# Mutating a nanobody against a Lactococcus helix-turn-helix protein

A largely helical protein surface poses a problem of mixed chemistry: a binder must cover exposed aromatic and aliphatic side chains without stranding the charged and polar groups beside them. The target here was a helix-turn-helix type 11 domain-containing protein from Lactococcus, possibly a single domain of it, and the binder was a 121-residue nanobody. All structures, and every gain, loss or tie described below, were computed rather than measured.

Target sequence: MEREWYKDLRTKEELGEFLKVSDSTITRHIDEMKKSAKFSEYIHEYSKKILRIEFLGYCQFLEEKESKRKKML

Starting nanobody: QVQLVESGGGLVQAGGSLRLSCAASGFTSRILIMAWYRQAPGKEREWVAAIIVVIGVTRYADSVKGRFTISRDNAKNTVYLQMNSLKPEDTAVYYCNVVSADESGTQSSYWGQGTQVTVSA

The predicted pose of the binder on its target:
């Protein structure tokens, strides 16, 4: 395969549609990722209106967040 | 050592069904995505279906929606593709794909060897 679709940069709208996640949830997650030394590199903010997210970076963020939640239970 | 072993391919008449399996073993990293791709003769490999493991979301290419179902057996690290209402245009080699990340965030993509699906008119 010449292209791996999951390596693309995505808008919030594309992430929400593909992952079935609400816009408000994605916005909150992006704010959390921006504040993280580990995950901030996956957020590309070119202006207030132009934001791109690395798809796999977001998936890793979700996996780590879920892993921490399970350890607390 | 990472291994992806596909099975379940074969010859089937149009309108029939097949169930593909992909057994994933040897992963020391966290699996992010499990997916199926296919490649027909003379065509580029195309995505068919995926499951985003952490949230359980499944997505499908338009050409297979309503006919194919991807699912996962968490206990066995096995992903399945149930293919119903098969058409001759579904004829292809089907590949299992797994994307993982380690603790440092390094991402890796793994592919199976493929299993042939042939749908006769």
């Amino acid at each position: 395969m010449e292209r791996e679709w999951y390596k693309d940069l995505r808008t919030k709208e594309e992430l929400g549609e593909f992952l079935k996640v609400s816009d408000s949830t994605i916005t909150r997650h992006i704010d959390e990722m921006k504040k993280s030394a580990k995950f901030s590199e996956y957020i590309h903010e070119y202006s207030k209106k132009i934001l791109r997210i690395e798809f796999l970076g977001y998936c890793q963020f979700l996996e780590e967040k879920e892993s921490k939640r399970k350890k607390m239970l | 050592q990472v291994q992806l072993v596909e099975s379940g391919g074969g010859l089937v008449q149009a309108g029939g069904s097949l169930r593909l399996s992909c057994a994933a073993s040897g992963f020391t990293s966290r699996i992010l995505i499990m997916a199926w791709y296919r490649q027909a003769p003379g065509k580029e490999r195309e995505w068919v279906a995926a499951i985003i493991v952490v949230i359980g979301v499944t997505r499908y290419a338009d050409s297979v929606k309503g006919r194919f179902t991807i699912s996962r057996d968490n206990a066995k690290n096995t992903v399945y593709l149930q293919m119903n209402s098969l058409k001759p245009e579904d004829t292809a080699v089907y590949y299992c794909n797994v994307v993982s990340a380690d603790e440092s965030g390094t991402q890796s993509s793994y592919w199976g060897q493929g299993t042939q699906v042939t749908v006769s008119a």

Residues are numbered sequentially along each chain, not by an antibody scheme. Mutations always refer to the nanobody, and each design was made from and compared with the working design, the best obtained up to that point.

## 1. L32F/S109A

L32F/S109A sharply decreased predicted affinity. In the starting design, L32 in CDR1 lay against target Q60 and E63, while S109 in CDR3 hydrogen-bonded to target E4 and Y6. The pair added bulk at one site and removed a hydroxyl at the other. No reliable complex was obtained, and neither mutation could be blamed individually.

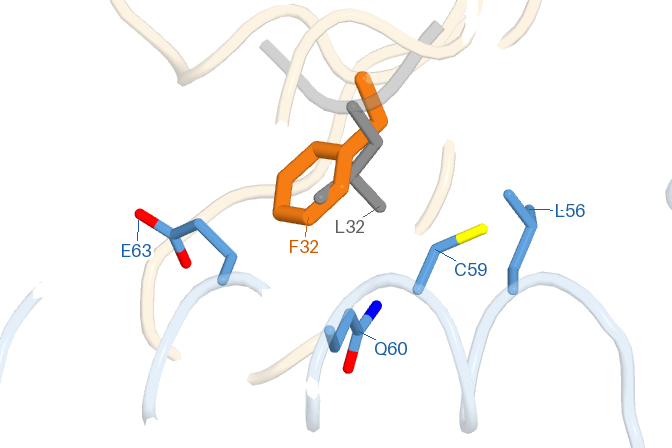
L32F beside target L56, C59, Q60 and E63, with the old side chain in gray, the new one in orange and target residues in blue. Throughout, dashed lines are the polar contacts of just the one model drawn; the text counts only contacts that most of the models share.

## 2. A101H

A101H left predicted affinity essentially unchanged. The CDR3 alanine had touched target Q60; histidine kept that contact, reached E64 and hydrogen-bonded to E63. The added polar interactions may only have repaid the cost of displacing water from these groups. The mutation was not retained.

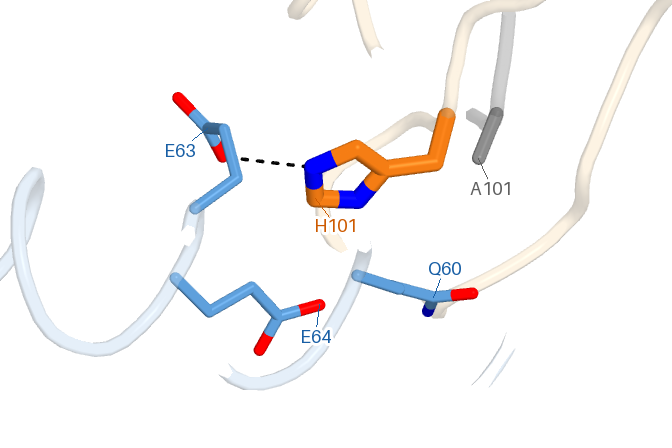
A101H with target Q60, E63 and E64.

## 3. R30Y/I55P

The R30Y/I55P design was predicted to bind far more weakly. R30 in CDR1 had formed a salt bridge with target E63 and a hydrogen bond with S67, and I55 in CDR2 had rested on target L19 and L62. The mutant could not be placed on the target with confidence. Proline may have distorted CDR2 or covered the leucines poorly, but its effect was not separated from that of the tyrosine.

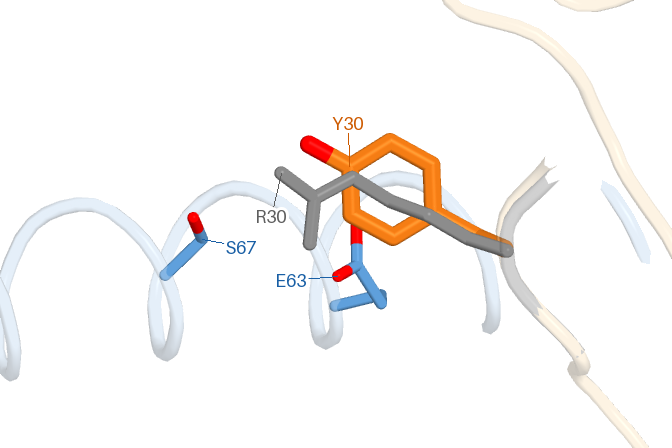
R30Y, overlaid on the earlier design's pose, with target E63 and S67.

## 4. L32Y

L32Y alone strongly diminished predicted binding. Leucine had fitted against target Q60 and E63, whereas the tyrosine variant had no well-defined binding mode. This isolated mutation suggested that a long, rigid aromatic side chain suited that stretch of helix poorly, even with a hydroxyl available for its polar residues.

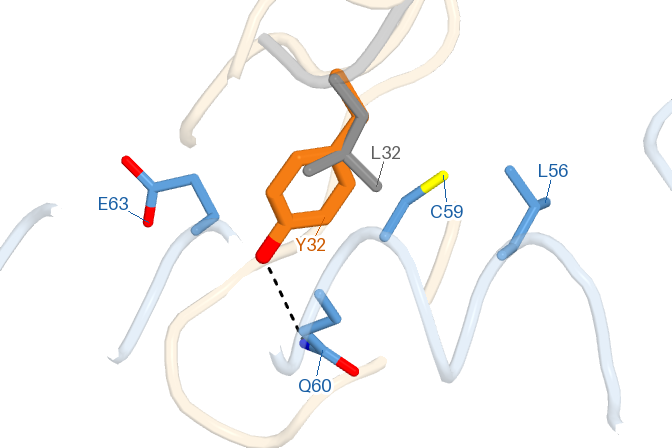
L32Y near target L56, C59, Q60 and E63.

## 5. I33W/I52L

I33W/I52L underperformed badly in silico. Both isoleucines had occupied hydrophobic surface, I33 in CDR1 on target Y6 and L56, and I52 in CDR2 on target L19 and F55. The mutant yielded no dependable structure of the complex. Either the bulk of tryptophan or the shifted branching of leucine could have spoiled the fit.

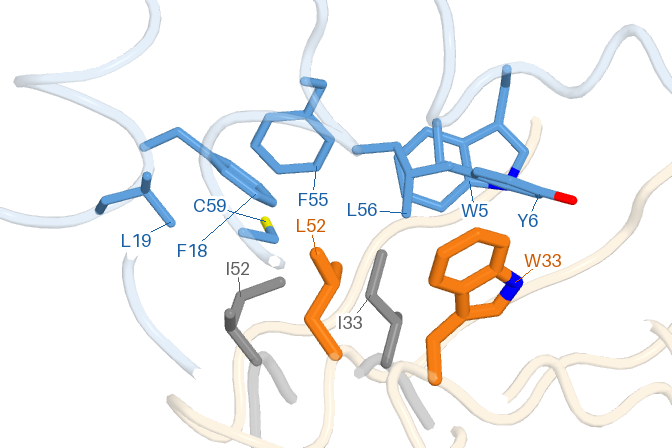
I33W and I52L among target W5, Y6, F18, L19, F55, L56 and C59.

## 6. L32F/T58D

With L32F/T58D, predicted affinity again fell steeply. Besides changing the leucine on target Q60 and E63, this design placed a negative charge in CDR2, where T58 had only grazed target K20. The binding mode was too uncertain to show any salt bridge. The aromatic at position 32 was the likelier cause, given L32Y, although aspartate was not tested alone.

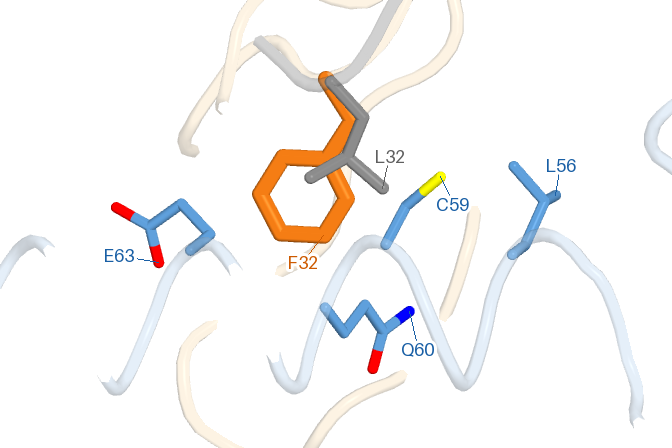
L32F with target L56, C59, Q60 and E63.

## 7. I55L

I55L was predicted to bind more tightly and became the working design. Leucine contacted the same target residues as isoleucine, L19 and L62, while nanobody V57 lost its contact with target K20. No new partner accounted for the gain. Moving the side-chain branch away from the backbone may have improved the hydrophobic fit or eased the CDR2 conformation.

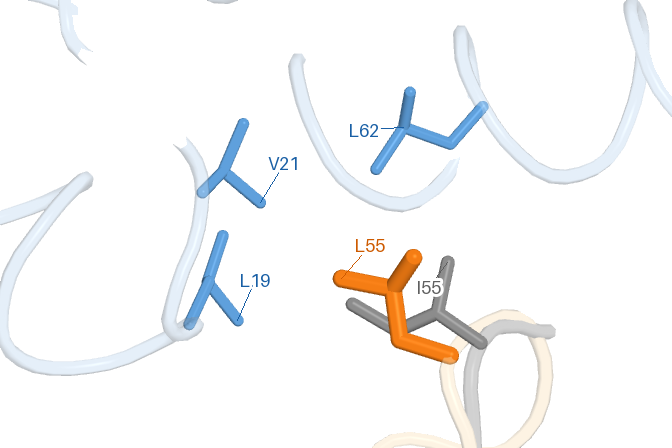
I55L beside target L19, V21 and L62.

## 8. V99W/G105L

Predicted affinity decreased with V99W/G105L, both in CDR3. Tryptophan kept the valine's contacts with target Y6 and L56 and added K7. G105 had only skimmed target K38, Y42 and Q60, whereas leucine lay against K38 and F39 and made a backbone hydrogen bond to Q60.

Elsewhere, framework Y37 switched its hydrogen bond from target W5 to Y6, and nanobody E103 lost its backbone bond to target K38. The larger side chains appeared to gain contact at the expense of the existing fit.

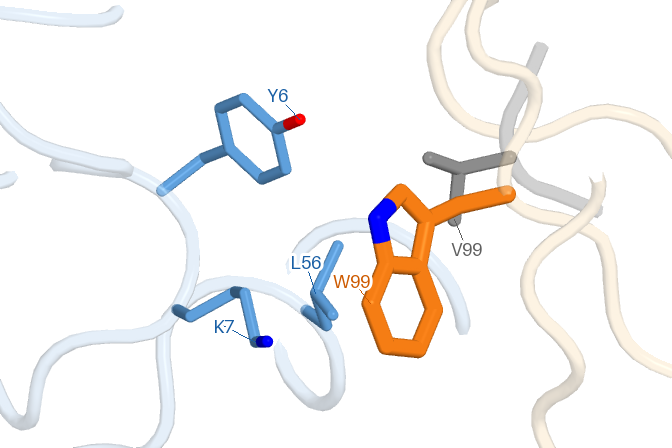
V99W with target Y6, K7 and L56.

## 9. R30P/Q107F

R30P/Q107F outperformed the working design in silico and replaced it. In CDR3, Q107 had touched target L56 and hydrogen-bonded to Q60; phenylalanine gave up the bond but lay across Y42, L56 and Q60, a largely nonpolar surface suited to a ring. Proline kept the contact with target E63, lost the arginine's hydrogen bond to S67 and removed a positive charge from near target K71.

Nanobody I33 also reached target F55, and nanobody N97 gained a hydrogen bond to target Y6. Better burial and reduced repulsion were both plausible contributions, but they were not tested separately.

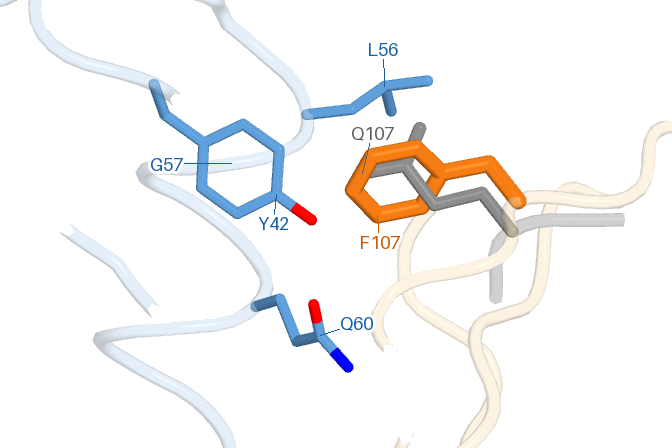
Q107F with target Y42, L56, G57 and Q60.

## 10. L32F/G105K

L32F/G105K was predicted to diminish binding. This time a complex formed, with phenylalanine touching the same target residues as leucine: C59, Q60 and E63. Lysine lost the backbone hydrogen bond that G105 had made to target Y42. Nanobody I33 also parted from target L56, and nanobody A101 and D102 from target Q60. The ring could therefore be accommodated in this background, though possibly by displacing its neighbors; the lysine might equally have disturbed CDR3.

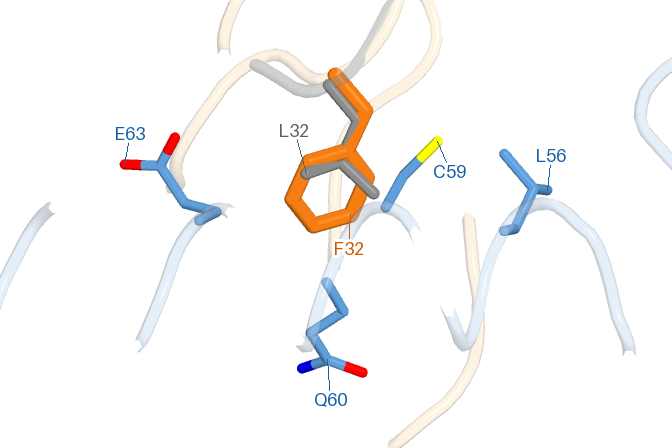
L32F against target L56, C59, Q60 and E63.

## 11. L55N

L55N caused a large decrease in predicted affinity. The leucine had covered target L19 and L62, and with asparagine no convincing complex remained. The two side chains are similar in size, but an amide would find no hydrogen-bonding partner on leucine side chains. This single mutation pointed to a need for nonpolar character at position 55.

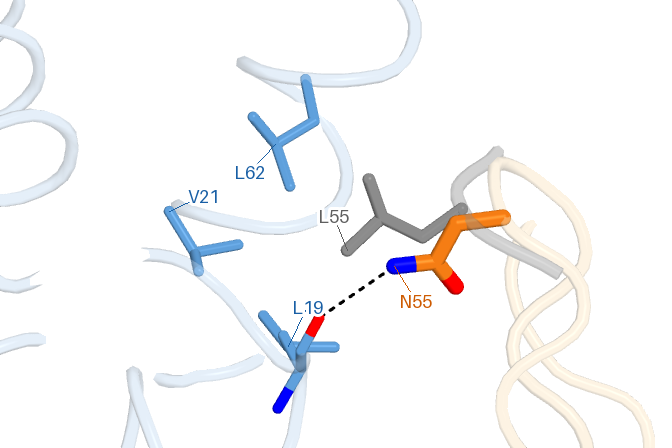
L55N near target L19, V21 and L62.

## 12. I52F/S104I

The I52F/S104I design was predicted to bind more weakly. Phenylalanine retained the isoleucine's contacts with target F18, L19 and F55 and extended to W5. However, nanobody I33 lost target F55 and L56, and nanobody R59 lost its hydrogen bond to the backbone of target F18, consistent with the ring crowding the interface. In CDR3, S104 had brushed target K38, and isoleucine made no lasting contact; its share of the loss was unknown.

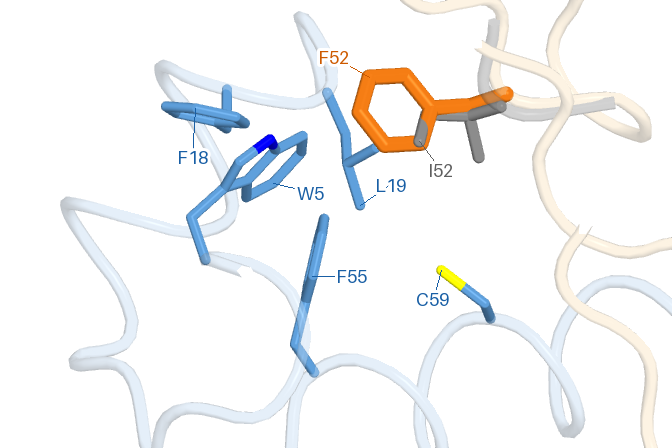
I52F among target W5, F18, L19, F55 and C59.

## 13. I33M/D102Y

I33M/D102Y underperformed in silico, and the nanobody adopted a different pose. I33 had spanned target Y6, F55 and L56, but methionine touched C59 instead. In CDR3, D102 had made a backbone hydrogen bond to target Q60, while tyrosine found no steady partner. Flexible methionine may have anchored the nanobody less well than compact isoleucine, although either mutation could have caused the shift.

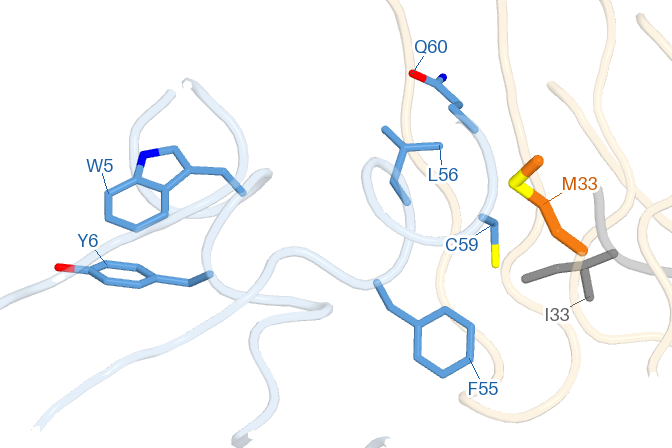
I33M with target W5, Y6, F55, L56, C59 and Q60.

## 14. L32S/S104N

L32S/S104N decreased predicted affinity. Serine hydrogen-bonded to target E63 but gave up the leucine's packing on C59, Q60 and E63, and nearby nanobody P30 also lost contact with E63. Asparagine did not keep even the marginal contact of S104 with target K38. An exposed hydrogen bond was probably a poor exchange for the surface that leucine had covered, though the serine was not tested alone.

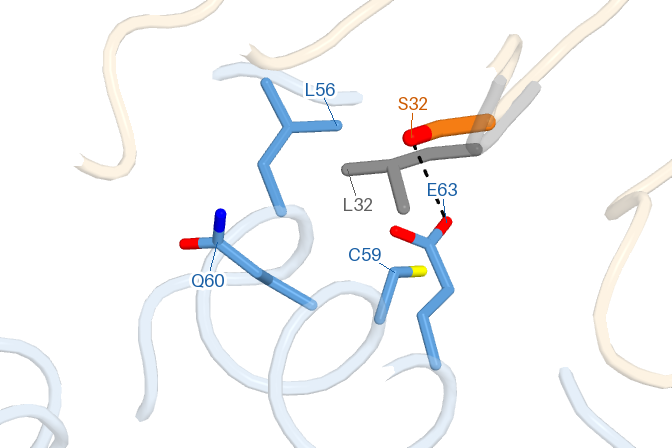
L32S beside target L56, C59, Q60 and E63.

## 15. E103S

E103S had no clear effect on predicted affinity and was not carried forward. The CDR3 glutamate had made a backbone hydrogen bond to target K38, which serine only grazed. Framework Y37 gained hydrogen bonds to target R3 and Y6, while nanobody I33 lost target F55 and nanobody R59 lost its bond to target F18. These changes may have offset one another, and the negative charge appeared dispensable.

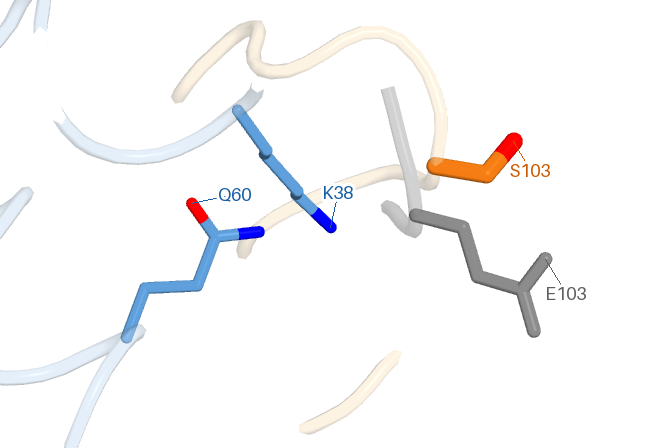
E103S with target K38 and Q60.

## 16. N97I/S104G

N97I/S104G was predicted to boost binding and became the working design. N97, at the base of CDR3, had hydrogen-bonded to target Y6, which isoleucine touched only lightly. Glycine lost the slight contact of S104 with target K38. Framework Y37 gained a hydrogen bond to the backbone of target R3, but nanobody D102 and E103 lost their backbone bonds to target Q60 and K38.

The contacts did not explain the gain. Isoleucine may have stabilized the strand leading into CDR3, or glycine may have relaxed the loop.

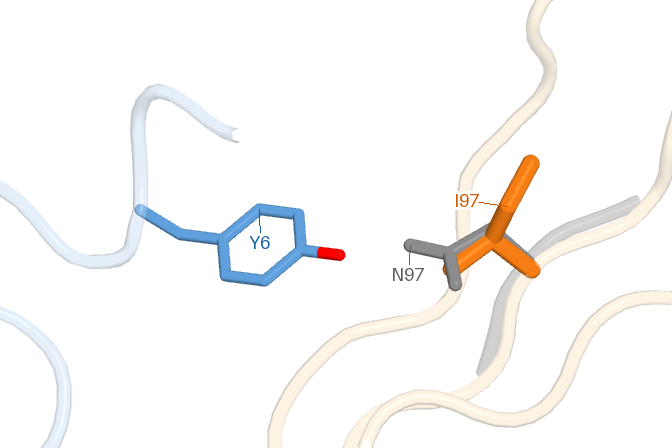
N97I beside target Y6.

## 17. I33M/S109L

I33M/S109L was predicted to bind much more weakly. Methionine touched target W5 and Y6 but lost the isoleucine's contacts with F55 and L56. Leucine could not replace the serine's hydrogen bonds to target E4 and Y6 and scarcely reached either residue. Two neighboring interactions around Y6 were thus altered at once, probably compounding the damage.

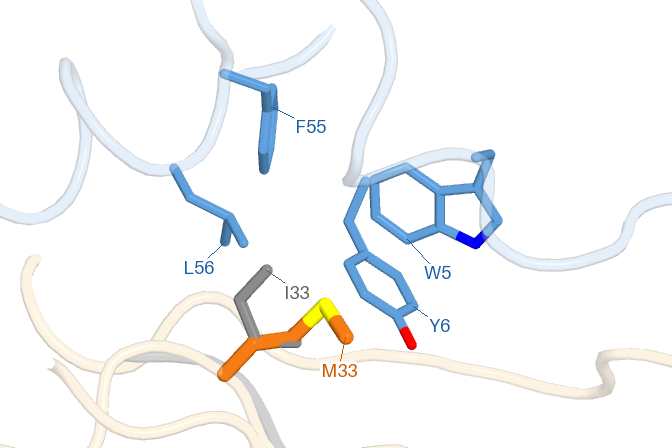
I33M with target W5, Y6, F55 and L56.

## The final design and the target's preferences

Design 16 was the best overall, carrying R30P/I55L/N97I/S104G/Q107F. Its interface was modelled with confidence, and it was predicted to bind far more tightly than the starting nanobody.

Final sequence: QVQLVESGGGLVQAGGSLRLSCAASGFTSPILIMAWYRQAPGKEREWVAAIIVVLGVTRYADSVKGRFTISRDNAKNTVYLQMNSLKPEDTAVYYCIVVSADEGGTFSSYWGQGTQVTVSA

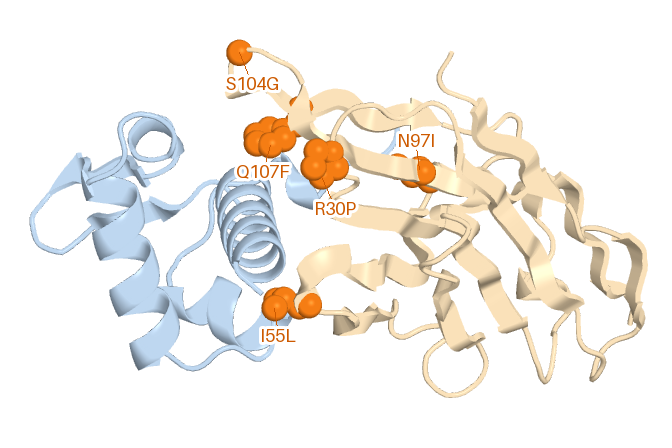
The final complex, with the target in pale blue, the nanobody in pale orange and side chains that differ from the start as orange spheres.

The predictions favored medium-sized aliphatic side chains at the center of the interface: nanobody I33 on target Y6, F55 and L56, I52 on F18, L19 and F55, V99 on Y6 and L56, and L32 on Q60 and E63. The clearest preference was at position 55, where leucine on target L19 and L62 outperformed both isoleucine and asparagine in silico. Framework Y37 and W47 engaged target W5, although neither was varied.

A new aromatic ring was compatible with higher predicted affinity at position 107, over target Y42, L56, G57 and Q60, where it arrived together with P30. Both designs that replaced S109 fared very poorly, which argued for keeping its hydroxyl beside target E4 and Y6, though each carried a second mutation. The paired results also favored isoleucine at 97 and glycine at 104 and 105, while positions 101 and 103 tolerated a polar substitution without benefit.

The predictions argued against aromatics at 32, 33, 52 and 99, serine at 32, methionine at 33, and asparagine or proline at 55; of these, only tyrosine at 32 and asparagine at 55 were tested alone. Overall, they favored a close hydrophobic fit that preserved neighboring contacts over extra bulk or extra hydrogen bonds.